Editing a nanobody against TonB

The target is the energy transducer TonB from Taibaiella, possibly a single domain of it: MKYLILILLFGVISPGLHAQQAIVANPVASVSEKERPQYPGGDAALKRYLCLNLRYPNKAIDQKIQGEVVVSFLIDEQGHISDIAATKGIGYGCDEEAIRVVKAMPKWQAGRLNGKPVKMTYNLPVVFELQEDGPEK

The starting binder is a nanobody, numbered sequentially rather than by an antibody scheme: QVKLEESGGGLVQAGGSLRLSCAASGRTNSINNMGWFRQTPGKERELVAAINVKMRNTHYADSVKGRFTISRDNAKSTVYLQMNSLKPEDTAVYYCAANREDKPDYYWGPGTQVTVSS

Every structure and outcome here is a computer prediction, and none has been measured.

Q: The first trial makes the edit N52F in the binder's CDR2. How does it fare against the starting design, our incumbent?

A: It is less likely to bind, by the model. Binder N52 hydrogen-bonds to the backbone of target L54, and with phenylalanine the complex cannot be placed reliably. The ring has no polar group to make that bond, which may explain the loss.

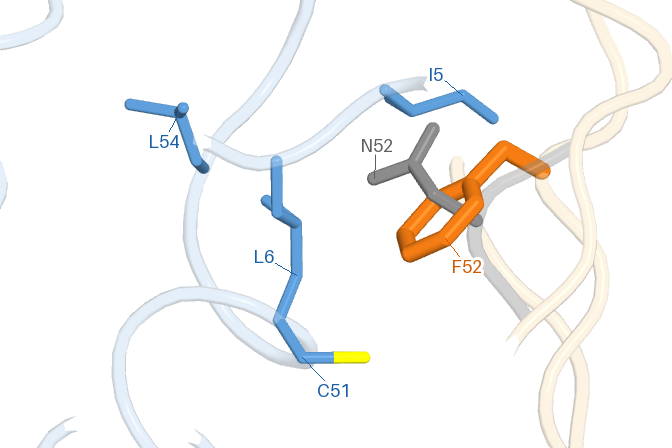
N52F near target C51 and L54, with the old side chain in gray, the new one in orange and target residues in blue. These views use one predicted model apiece and draw its polar contacts as dashes; the discussion ignores those that don't recur across predictions.

Q: What about a small polar side chain there, N52S?

A: This is a predicted loss, with no dependable binding geometry. Serine can form hydrogen bonds, but it is shorter than asparagine and may not reach the backbone of target L54.

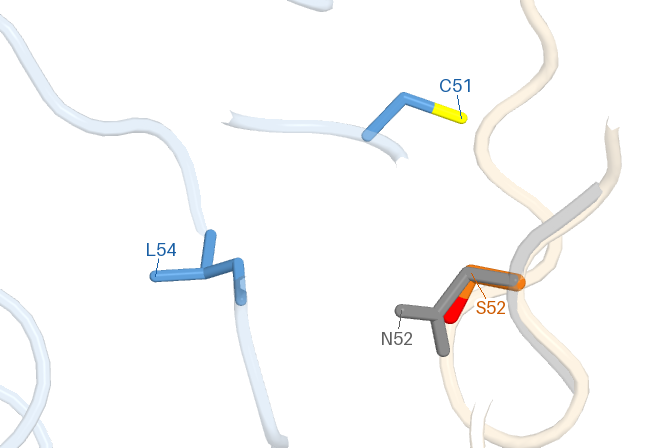
N52S laid onto the earlier design's pose, with target C51 and L54.

Q: What does the CDR2 pair N52T/T58R do?

A: The modelled interface deteriorates. The edits replace the asparagine bonded to target L54 and a threonine that only grazes target C51. The variant's placement is uncertain, and neither edit can be blamed alone.

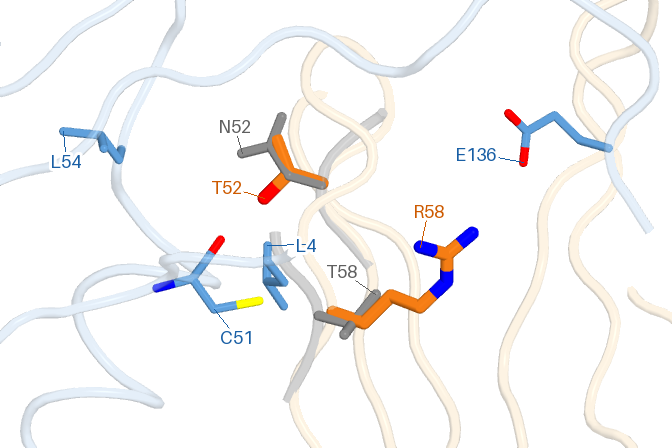
N52T/T58R laid onto the earlier design's pose, near target C51 and L54.

Q: How does R56Y, also in CDR2, compare with the incumbent?

A: Predicted affinity is lower. Binder R56 lies against target E129, and their backbones share a hydrogen bond. Tyrosine leaves the model unsure of the complex. It could in principle keep the backbone bond, so the missing positive charge beside a glutamate is a plausible cause.

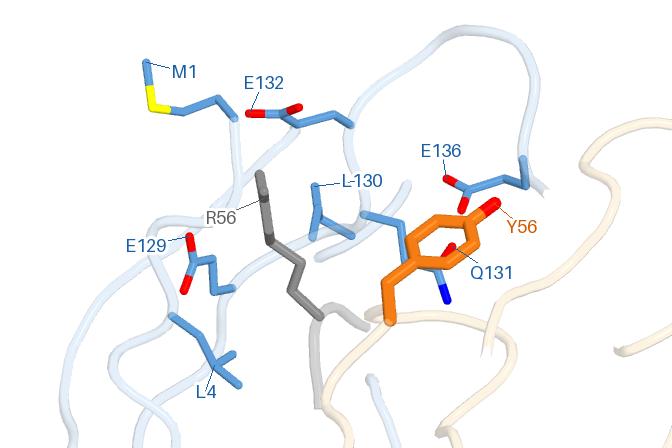
R56Y laid onto the earlier design's pose, with target residues including E129 and E132.

Q: And a larger ring at that position, R56W?

A: This edit is expected to hurt, and it yields no trustworthy arrangement of the chains. Tryptophan offers a broad surface but no charge, which probably suits target E129 less well than arginine does.

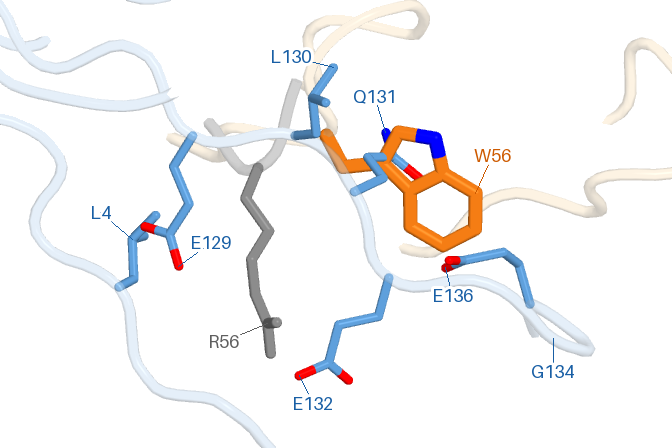
R56W laid onto the earlier design's pose, near target E129, Q131 and E132.

Q: Moving to CDR3, what is the effect of N99V?

A: The variant is less likely to bind, by the model. Binder N99 only brushes target L52, yet with valine no convincing complex emerges. So faint a contact does not explain the result.

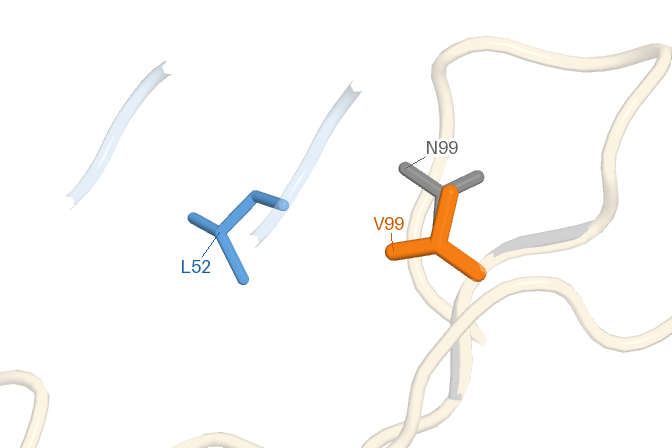
N99V laid onto the earlier design's pose, beside target L52.

Q: What happens when N52R/E101D changes CDR2 and CDR3 together?

A: The pair brings a predicted loss. In the incumbent, binder N52 bonds to the backbone of target L54, while binder E101 rests against target R55 and hydrogen-bonds to it through its own backbone. One side chain grows and the other shortens, but the uncertain structure cannot tell us which matters.

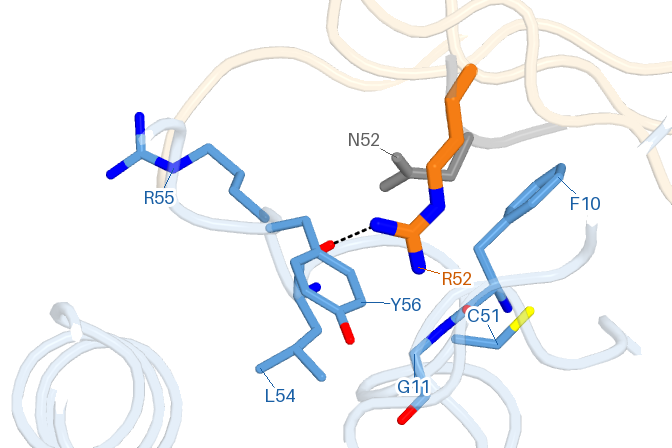
N52R, from the N52R/E101D pair, with target residues including L54, R55 and Y56.

Q: What comes of the CDR2 edit V53N?

A: Predicted affinity falls, and the binder finds no reliable position. Binder V53 hardly meets target Q131, so the contacts say little. Perhaps a branched hydrophobic side chain here helps shape the loop.

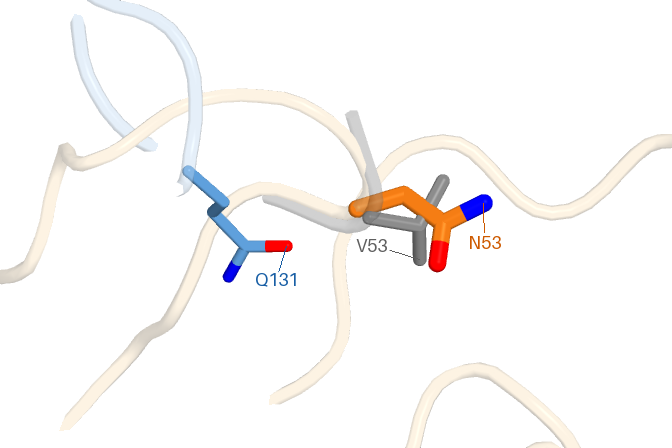
V53N beside target Q131.

Q: N52D keeps nearly the same shape and adds a charge. What follows?

A: The modelled interface deteriorates, leaving the placement in doubt. Aspartate lacks the amide group with which asparagine can donate a hydrogen bond. Taken with the other replacements, this suggests that the backbone at target L54 wants a neutral donor of just asparagine's reach.

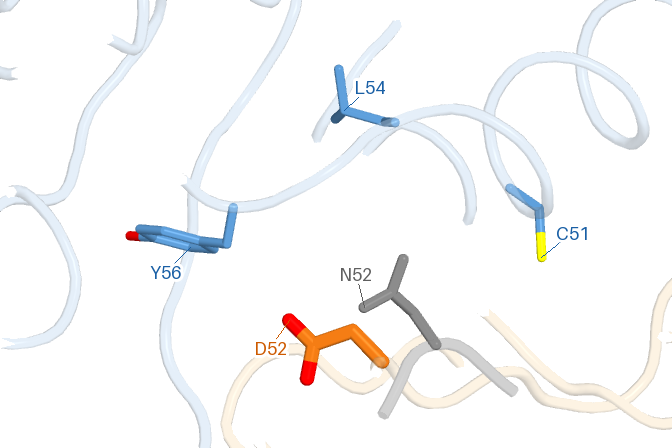
N52D with target C51, L54 and Y56.

Q: How does an aliphatic side chain do in R56L?

A: It is expected to hurt. Arginine's contacts with target E129 give way to a complex the model cannot settle. Leucine, like tyrosine and tryptophan, is uncharged, so the likely problem is again a poor match to an acidic patch.

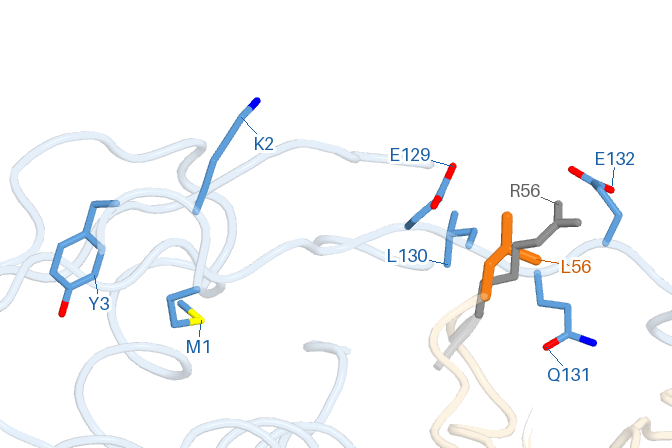
R56L with target residues including E129, L130 and E132.

Q: What does K54E/N57F do to the CDR2 interface?

A: The result is a predicted loss. Binder K54 lies against target I61, and binder N57 against target C51. With a reversed charge at one position and a bulky ring at the other, no credible complex is found. Either edit, or both, could be responsible.

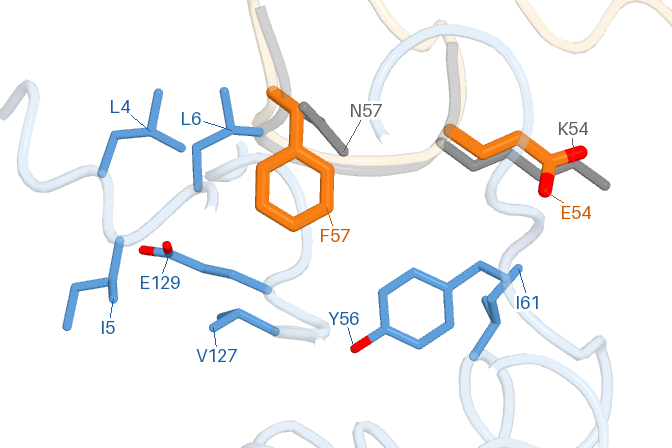
K54E/N57F laid onto the earlier design's pose, with target residues including Y56 and I61.

Q: What about N57L on its own?

A: This is a large predicted gain, and the variant becomes the incumbent. Where asparagine met only target C51, leucine sits against both L50 and C51 in the target's helix. These are nonpolar side chains, so covering them with a leucine of similar size to the old amide is probably what helps.

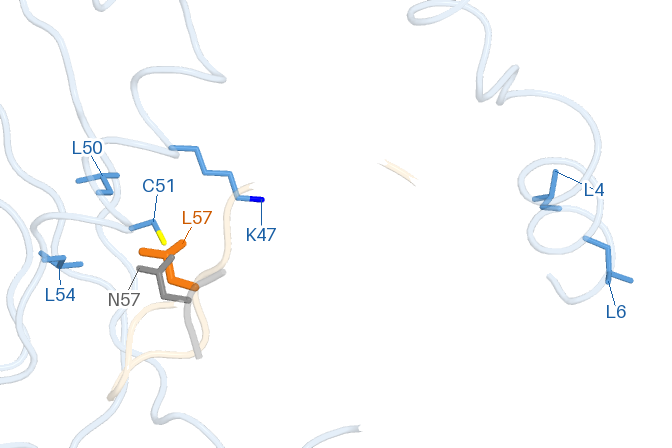
N57L with target residues including L50, C51 and L54.

Q: Starting from that incumbent, what does L57S do?

A: Predicted affinity is lower. Serine loses target L50 and scarcely reaches target C51. Binder K54 also loses its hold on target Y56 and I61, which suggests that the side chain at binder position 57 helps seat the rest of the loop.

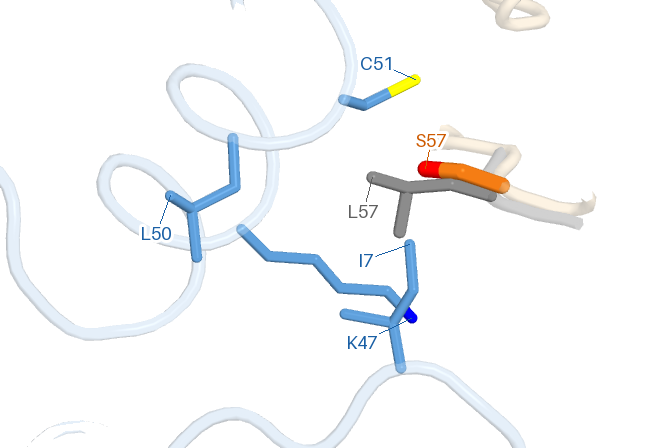
L57S with target K47, L50 and C51.

Q: How does the conservative pair V53I/R56K compare?

A: The modelled interface improves, and both edits are carried forward. Isoleucine, like valine, only skims target Q131. Lysine keeps what arginine has in the incumbent: close contact and a backbone hydrogen bond with target E129, and salt bridges to target E129 and E132. These unchanged contacts do not explain the gain, and neither edit can claim it alone.

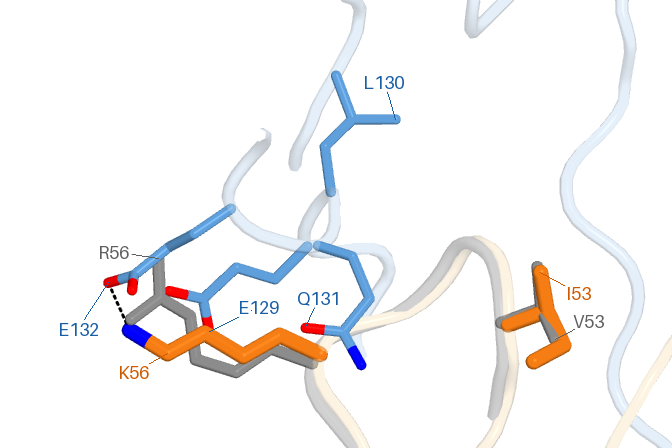
V53I/R56K with target E129, L130, Q131 and E132.

Q: With lysine now in place, what is the effect of K56N?

A: The variant is less likely to bind, by the model. Asparagine stays against target E129, keeps the backbone bond and adds a side-chain hydrogen bond, but the salt bridges to target E129 and E132 disappear. A neutral bond seems a poor exchange for charge pairing, in keeping with the other uncharged residues tried here.

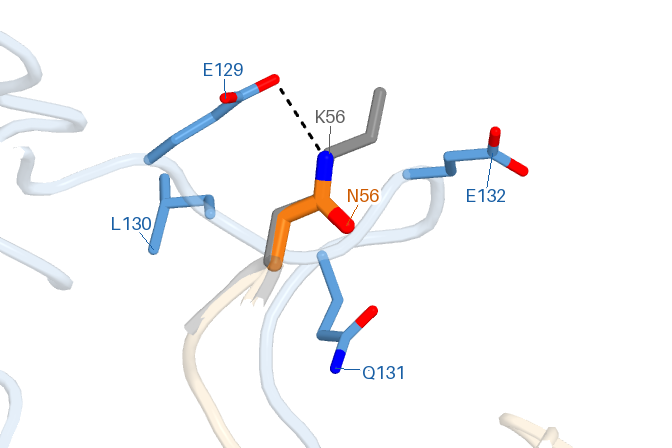
K56N beside target E129 through E132.

Q: What happens with L57D, which introduces an acid?

A: Predicted affinity is much lower. Aspartate still meets target C51 but loses target L50, and binder K54 slips away from target I61. The drop is larger than with serine, plausibly because a charge is costly to bury against a nonpolar patch.

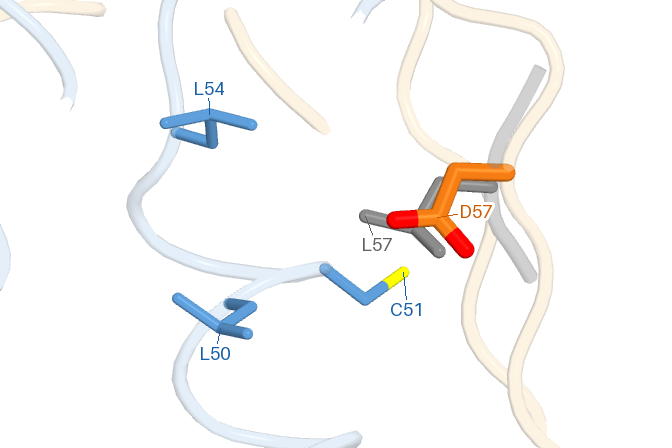
L57D with target L50, C51 and L54.

Q: What does M55P do within CDR2?

A: The modelled interface deteriorates sharply. Methionine reaches target L54, Y56 and F128. Proline keeps the first two, along with a backbone hydrogen bond to target Q131, but misses F128. In CDR1, binder N32 loses its bond to the backbone of target L54. New contacts, binder K56 with target Q131 and binder L57 with target L54, do not compensate. Proline is probably too short for this hydrophobic cluster and may also distort the loop.

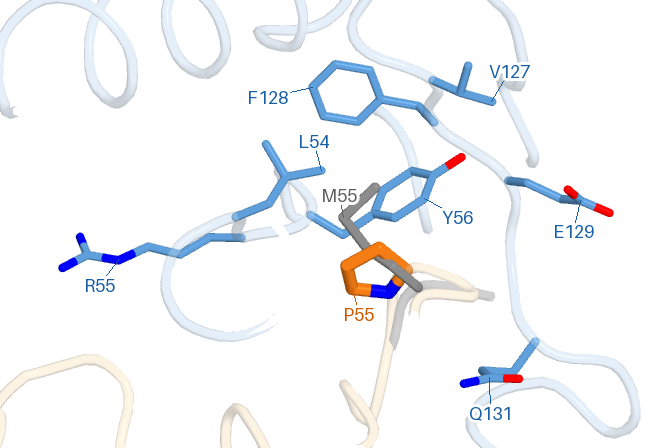
M55P with target residues including L54, Y56 and F128.

Q: And what of T58F, in the same loop?

A: This edit is expected to help, and it joins the incumbent. Threonine made only glancing contact with target C51, whereas phenylalanine lies against target Q131. Other contacts appear too: binder I51 with target Q131, binder N52 with target C51, and binder L57 with target L54. The ring may supply a surface for the glutamine while letting the loop settle more closely.

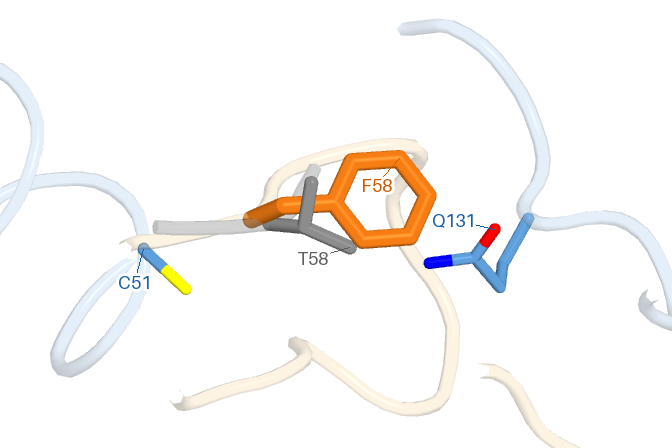
T58F with target C51 and Q131.

The best design overall carries V53I/R56K/N57L/T58F. Its interface is modelled with confidence, and by the model it is far more likely to bind than the starting design.

Its sequence is: QVKLEESGGGLVQAGGSLRLSCAASGRTNSINNMGWFRQTPGKERELVAAINIKMKLFHYADSVKGRFTISRDNAKSTVYLQMNSLKPEDTAVYYCAANREDKPDYYWGPGTQVTVSS

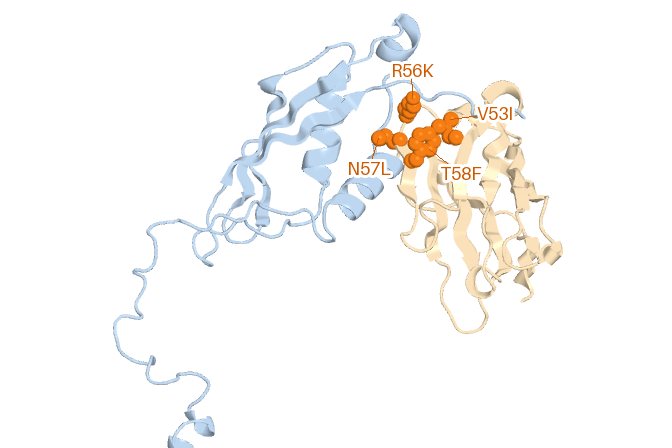
The whole final complex, with the target in pale blue, the binder in pale orange and the side chains that differ from the start as orange spheres.

What, then, does this target want? The predictions favor an interface led by CDR2, with nonpolar side chains on its hydrophobic surfaces. Leucine at binder position 57 covers target L50, C51 and L54, and methionine at 55 reaches target L54, Y56 and F128. Phenylalanine at 58 suits target Q131. The acidic target residues E129 and E132 call for a long, positive side chain at binder position 56, where the best design has lysine alongside isoleucine at 53.

The predictions also favor keeping asparagine at binder position 52, bonded to the backbone of target C51 and L54. Binder N32 and N33 make further bonds to the target's backbone. Binder L47 and H59 meet target R48, binder K54 meets target I61, binder E101 meets target R55, and framework R72 forms a salt bridge with target D133, though none of these was tested alone.

The binder edits to avoid, by the model, are an acid or a small polar residue at 57, proline at 55, uncharged residues at 56, and any of the tested replacements for N52. V53N and N99V add a caution: a residue that hardly contacts the target is not necessarily free to change.